# Designing a minibinder against TraD

The target is conjugal transfer protein TraD from Pseudomonadota.

Target sequence: MSLARTREQLRKEDTRHKIELGGLVIKAGLGDEDKAVILGALLEAADALQSPNGSAERRRLLETGKRAFTTGE

Starting binder: SESAAEKIWDIFNKAIDIALDDDDDGLKDLEKELKDIVDKSADRDALTQAIKDQKAFVEVLEKSDDPEMKAVAKTFTKLIKIIEDAVS

Computed backbone of the complex, before any changes:
């Protein structure tokens, strides 16, 4: 009983997480975009975050995202 | 410190779990929380944008054949109506 319930709970958490990430893609206006273009944009962002300037890039992206939630941009 | 737009986004994230768990009591509580946020908000543009954003999400979810995605879309639609009633 508890093992089967634990696996189902982990599946639901995985589904929820994927749905949340998809919502962000749609919020960014990329919901109808080619999946290869979406992935390319995310890979470029990931590269910038892992660069020597990664801390500044992270802060810039955080501010942009927060502004989008506040202003609808 | 958290804007109405951010609070509404958080409501819809919680709604995903509610829909996946088919949690009717949780949905009633979430609807009350959303109505309180919306009734206290003076920012009509943020409410209108939230409707637009969540309708776009519902459209994507409804295209899926997955019953769980359709359940999320149905729950989102109920919450969108609360916001729509407040702005109309």
């Amino acid at each position: 009983m508890s093992l089967a319930r634990t696996r189902e709970q982990l599946r639901k958490e995985d589904t929820r997480h994927k749905i949340e990430l998809g919502g962000l893609v749609i919020k960014a206006g990329l919901g109808d975009e080619d999946k290869a273009v979406i992935l390319g944009a995310l890979l470029e962002a990931a590269d910038a975050l892992q660069s020597p300037n990664g801390s500044a890039e992270r802060r810039r992206l955080l501010e942009t995202g927060k502004r989008a939630f506040t202003t609808g941009e | 410190s958290e804007s109405a737009a951010e609070k509404i986004w958080d409501i819809f994230n919680k709604a995903i779990d509610i829909a996946l768990d088919d949690d009717d009591d949780g949905l009633k509580d979430l609807e009350k929380e959303l109505k309180d946020i919306v009734d206290k908000s003076a920012d009509r543009d943020a409410l209108t944008q939230a409707i637009k954003d969540q309708k776009a999400f519902v459209e994507v979810l409804e295209k899926s054949d997955d019953p769980e995605m359709k359940a999320v879309a149905k729950t989102f639609t109920k919450l969108i109506k609360i916001i729509e009633d407040a702005v109309s």

Every structure and outcome here comes from computational prediction of the binding interface, not from measurement.

## Binder helices 1, 3 and 4

The starting binder has no reliable placement on the target, so none of its residues has known contacts. What happens with I16N+E68W, which makes helix 1 more polar and adds a large ring to helix 4? The candidate underperforms the start in silico. Its placement is also uncertain, so contacts cannot explain the result.

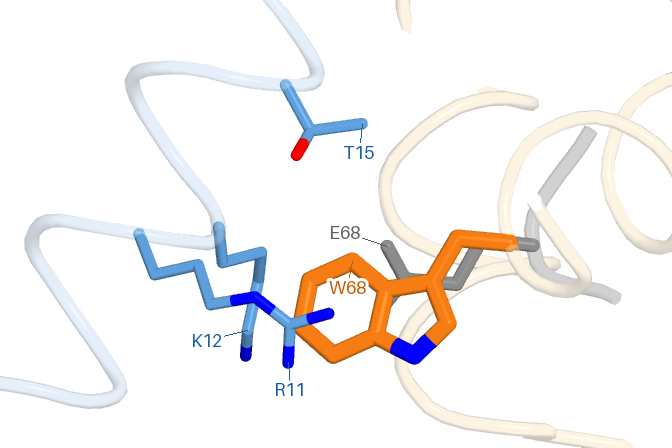
E68W near target R11, K12 and T15, with the old side chain gray, the new one orange and target residues blue. Here and below, any dashes link polar atoms that lie close in one sampled model; the discussion ignores those that don't recur across predictions.

What about I16Y+D53V, which puts a ring on helix 1 and removes a charge from helix 3? This pair also underperforms in silico. No dependable arrangement emerges, and either substitution could be responsible.

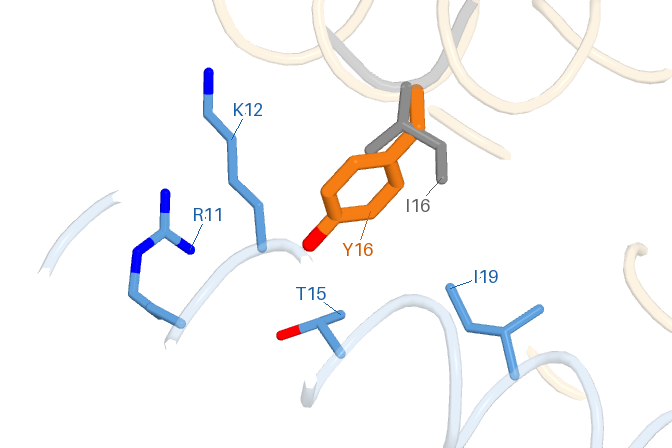
I16Y near target R11, K12, T15 and I19, with the old binder laid onto the new pose.

Does a larger hydrophobic side chain on helix 3, A56L, make a difference? In silico it is level with the start. L56 rests against target I26, G31 and D32, but these contacts bring no clear benefit.

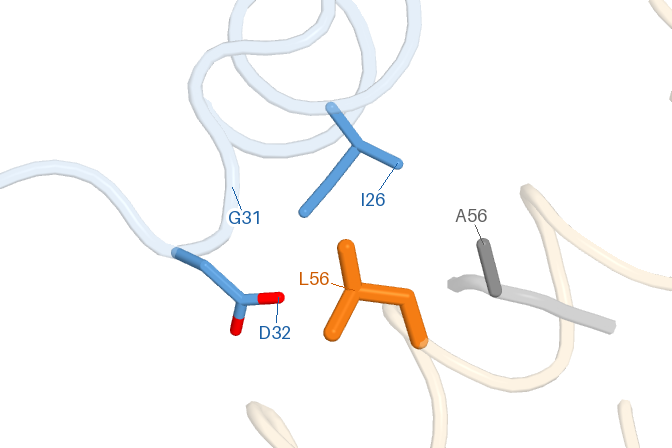
A56L with target I26, G31 and D32.

How does E68Y, trading an acid for a ring on helix 4, fare? It performs much like the start in silico. Y68 hydrogen-bonds to target E8 and lies against E8, R11 and K12, yet the starting binder remains the best design so far.

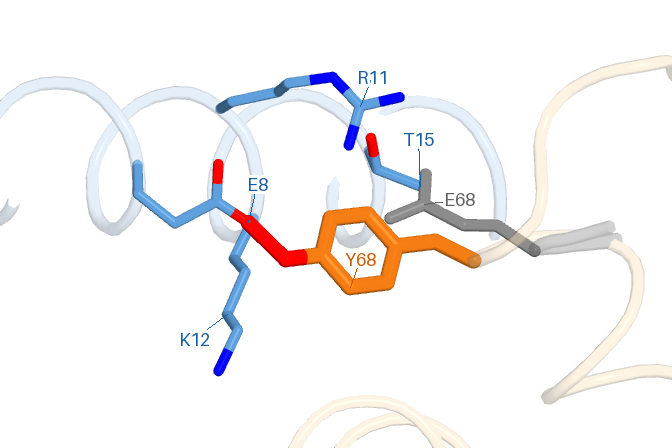
E68Y with target E8, R11, K12 and T15.

Does lengthening an amide on helix 1 with N13Q matter? The computed outcome hardly moves. The binder's position stays unresolved, so we learn little about this site.

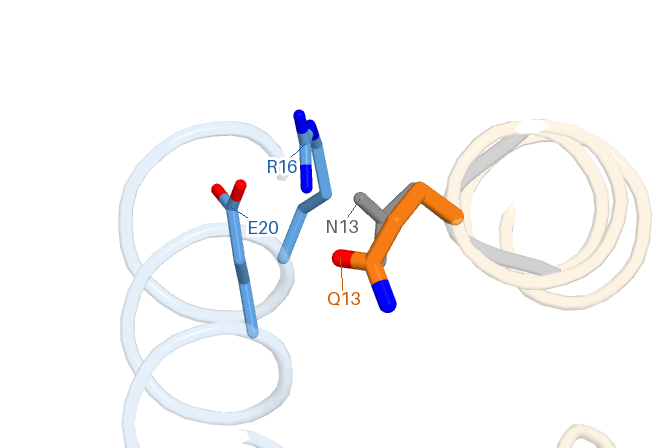
N13Q near target R16 and E20.

What comes of A5S+E68L, a hydroxyl on helix 1 and a leucine on helix 4? The candidate ties with the start in silico and is set aside. S5 touches target F69 and hydrogen-bonds to its backbone, while L68 meets target R11 and T15.

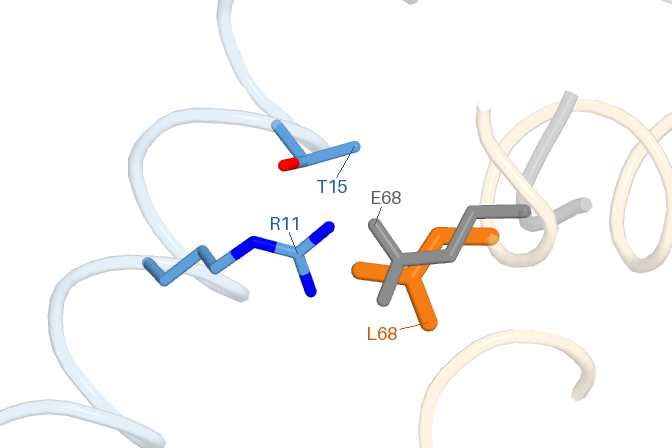
E68L with target R11 and T15.

And if helices 1 and 3 each receive a tyrosine, in I16Y+F57Y? The result underperforms in silico, with no trustworthy placement. Every candidate replacing binder I16 has fallen behind, which hints that isoleucine suits the site, although each carried a second substitution.

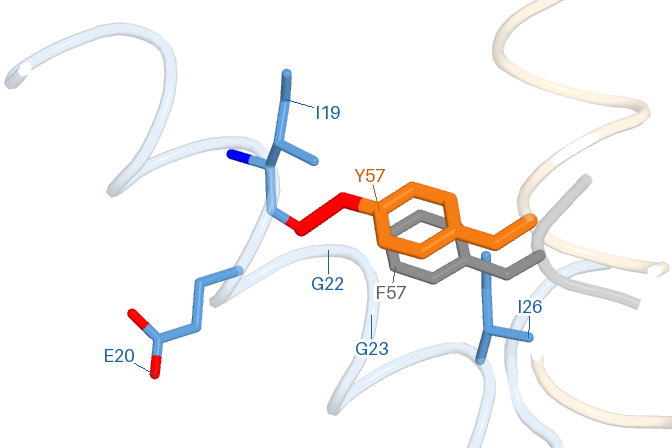
F57Y near target I19, E20, G22, G23 and I26.

What does F57H, a smaller and more polar ring on helix 3, do? It outperforms the start in silico and becomes the best design so far. The binder now has a defined position, with H57 against target I19, G23 and I26. Glycine leaves a shallow hollow on a helix, and histidine may fit there more easily than phenylalanine or tyrosine.

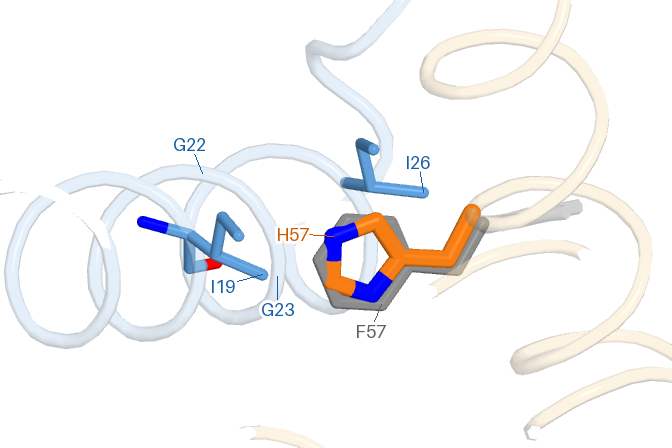
F57H with target I19, G22, G23 and I26.

## Binder helix 3 and target K27

In this arrangement, binder D53 forms a salt bridge with target K27. What follows from D53A? The candidate underperforms the best design so far in silico. Its placement becomes uncertain again, suggesting that the charge pair helps locate helix 3.

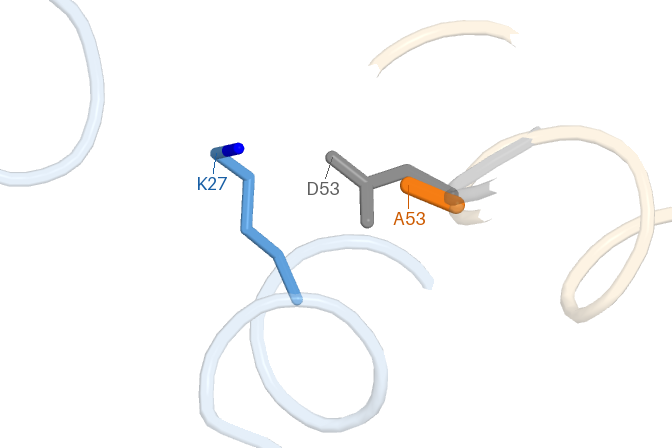
D53A near target K27.

Does D53G, removing that salt-bridging side chain entirely, behave differently? It too underperforms in silico. G53 only grazes target I26 and offers K27 no charge. Glycine may also loosen the helix.

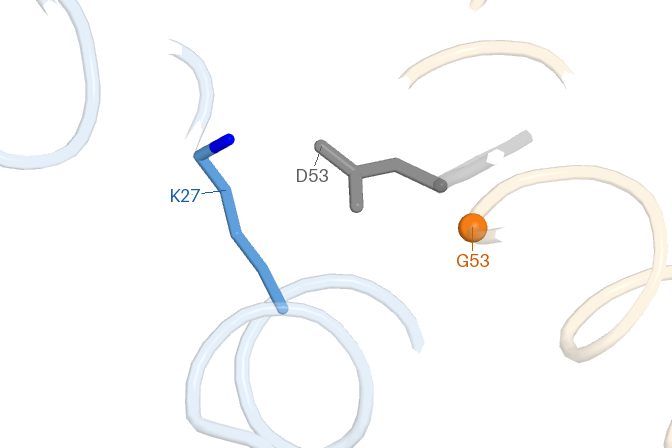
D53G near target K27.

## Binder helix 1, from target K12 to F69

Binder L20 lies against target T15 and R16 and makes a backbone hydrogen bond to K12, while binder A56 just brushes target I26. What is the effect of L20A+A56V? The pair underperforms in silico by a wide margin, and the model no longer places the binder reliably. Lost leucine packing is a plausible cause, but so is valine's poor fit to helices.

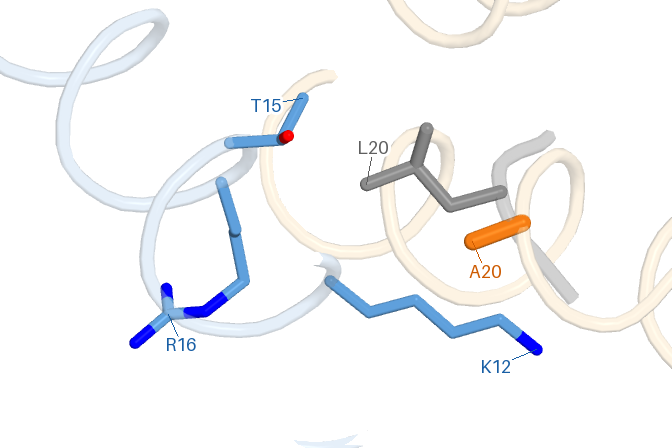
L20A near target K12, T15 and R16.

Binder A5 makes only faint contact with target F69, and binder N13 sits against target E20. How does A5L+N13R compare? In silico it is about even with the best design so far. R13 adds a salt bridge to E20, and binder S3 hydrogen-bonds to the F69 backbone. L5 skims target K27, A68, F69, T71 and G72 without settling against any. A new charge pair evidently guarantees no gain.

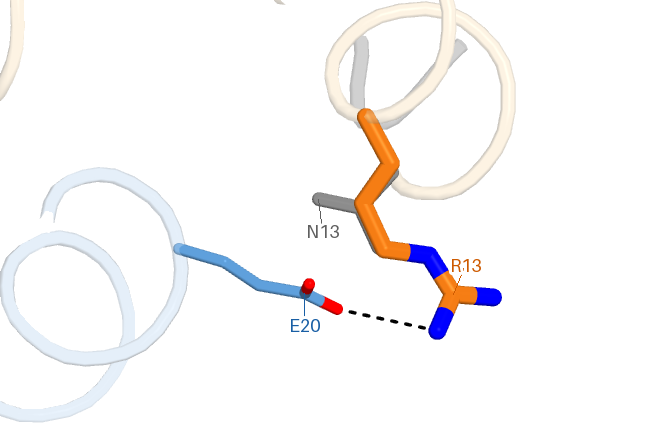
N13R with target E20.

What if that same alanine beside target F69 changes alone, as A5M? This candidate outperforms the best design so far in silico and is carried forward. M5 packs against F69, while binder S3 hydrogen-bonds to the F69 backbone and meets target T70. Methionine's flexible, unbranched chain probably settles on the ring in a way that leucine does not.

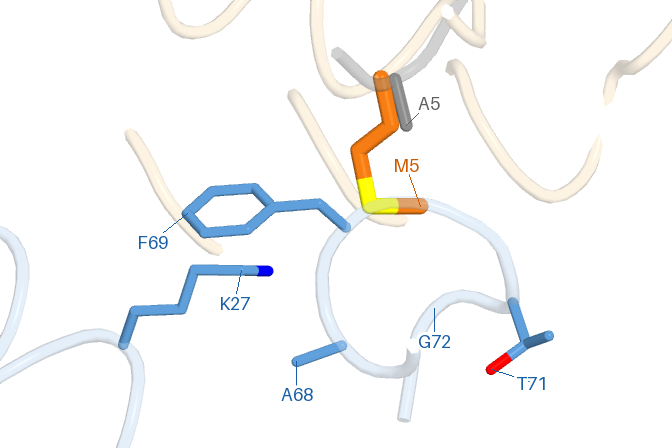
A5M with target K27, A68, F69, T71 and G72.

Binder W9 covers target G23, L24, K27 and F69, and binder D17 leans on target R16 in a salt bridge. Where does W9F+D17T lead? It outperforms the best design so far in silico, and both substitutions are kept. F9 retains G23, L24 and F69, T17 is left with a light touch on R16, and S3 loses T70. The smaller ring may fit the hydrophobic patch better, but the shorter contact list does not explain the gain, and neither substitution is tested alone.

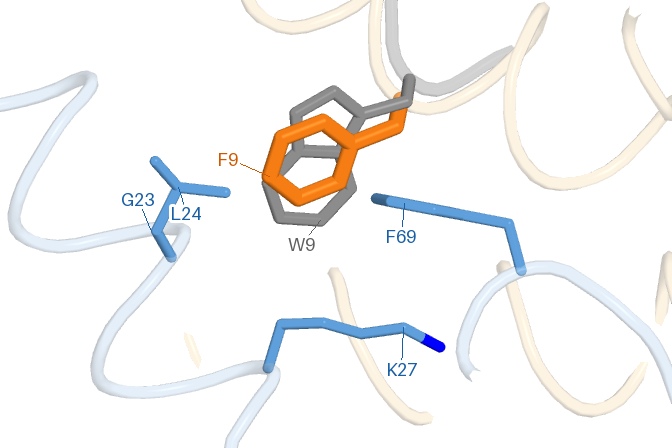
W9F with target G23, L24, K27 and F69.

Binder E6 pairs with target K66 and rests on F69, while binder D21 pairs with target K12. What does E6K+D21N do to the design? In silico the candidate outperforms the best design so far and replaces it. K6 still lies on F69, N21 only brushes K12, and both salt bridges are gone. Exposed charge pairs may be worth little here, though the contacts show neither why the design improves nor which substitution matters.

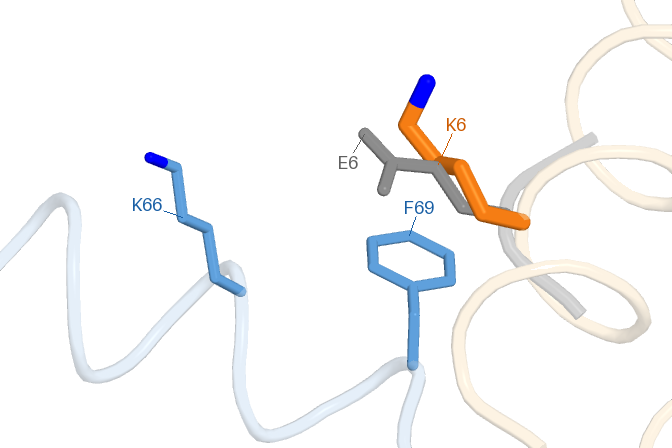
E6K with target K66 and F69.

Binder E2 is in marginal contact with target F69 and T70, and K6 lies on F69. How do the tryptophans of E2W+K6W fare? They underperform in silico. W2 meets target K66, W6 keeps F69, and binder L20 gains packing on target K12. These contacts give no clear reason, though such bulky rings may be awkward at an exposed edge.

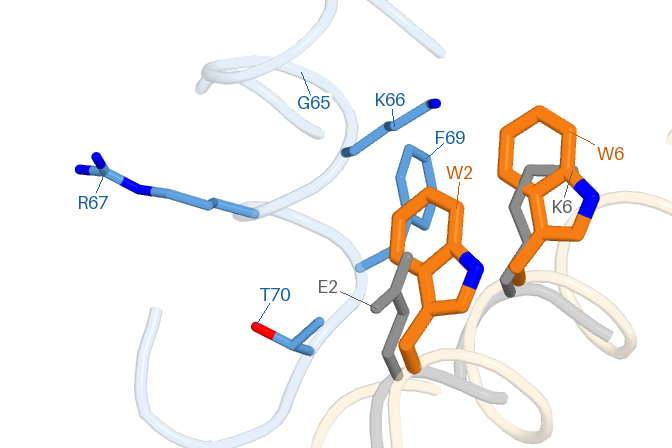
E2W+K6W with target G65, K66, R67, F69 and T70.

## Around target K27 and R16

Binder Q49, on helix 3, only just reaches target K27. Does shortening it with Q49N matter? The candidate matches the best design so far in silico and is not kept. N49 has no consistent target partner, and packing is lost between binder D45 and target T71 and between binder D53 and K27. These contacts appear to be dispensable.

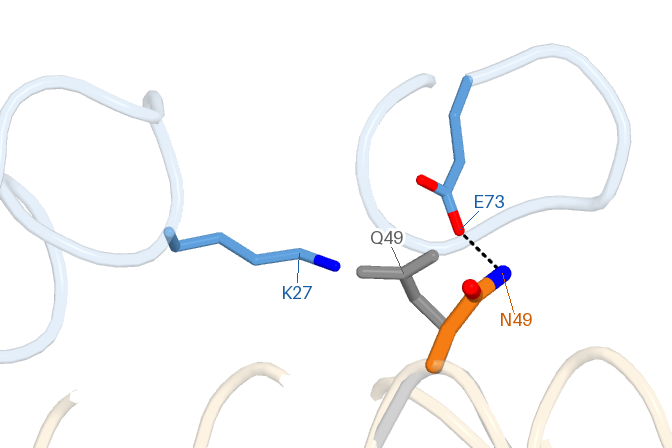
Q49N near target K27 and E73.

What does L20A do alone, given the leucine's packing on target T15 and R16 and its backbone bond to K12? It underperforms heavily in silico. A20 keeps only R16, and the interface rearranges. Binder E68 leaves target E8 and R11 for a salt bridge with R16, and binder D45 loses target T71. New hydrogen bonds from binder N21 to R16 and from H57 to the target I19 backbone do not compensate. Leucine's bulk probably holds this end in register, and its loss could account for the earlier L20A+A56V result.

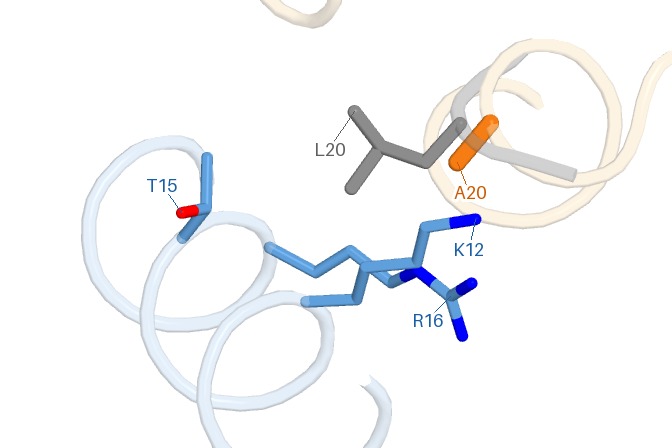
L20A with target K12, T15 and R16.

Binder D53 both packs against target K27 and pairs with its charge. What happens with D53N, similar in shape but neutral? This candidate underperforms in silico. N53 merely grazes target I26 and K27. H57 gains a hydrogen bond to the target I19 backbone, but binder V60 loses its packing on I26, and binder D43 and D45 lose their hydrogen bond and packing, respectively, with target T71. Together with alanine and glycine, asparagine points to the negative charge as what this position needs.

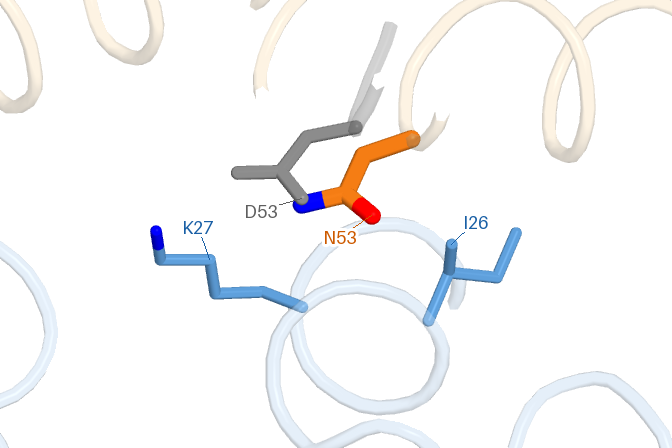
D53N with target I26 and K27.

## The whole interface

The best design overall carries A5M+E6K+W9F+D17T+D21N+F57H. It far outperforms the start in silico, and its interface is predicted with confidence.

Final binder: SESAMKKIFDIFNKAITIALNDDDDGLKDLEKELKDIVDKSADRDALTQAIKDQKAHVEVLEKSDDPEMKAVAKTFTKLIKIIEDAVS

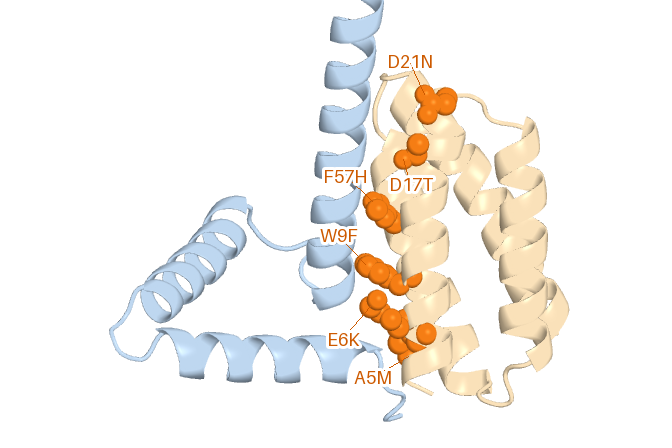
The final complex, with the target pale blue, the binder pale orange and side chains that differ from the start as orange spheres.

What does TraD want from a binder? The predictions favor hydrophobic packing along helix 1: a flexible methionine at binder position 5 against target F69, a phenylalanine at 9 over target G23, L24, K27 and F69, and a leucine at 20 against target T15 and R16. On helix 3, they favor a compact histidine at 57 over target I19, G23 and I26, and an aspartate at 53 to pair with target K27.

Other contacts complete the modelled interface, with less evidence about which side chain is best. Binder I16, L61 and M69 surround target I19, V60 meets target I26, and K6 rests on F69. Binder N13 hydrogen-bonds to target E20, D43 and D45 meet target T71, and E68 pairs with target R11 despite lying near the like-charged E8.

The predictions argue against shrinking binder L20 to alanine or neutralizing D53 and, less firmly, against replacing I16 or placing tryptophans at both 2 and 6. They also favor weighing salt bridges individually: the one to target K27 appears important, whereas the design improves in candidates that give up those to target K12, R16 and K66.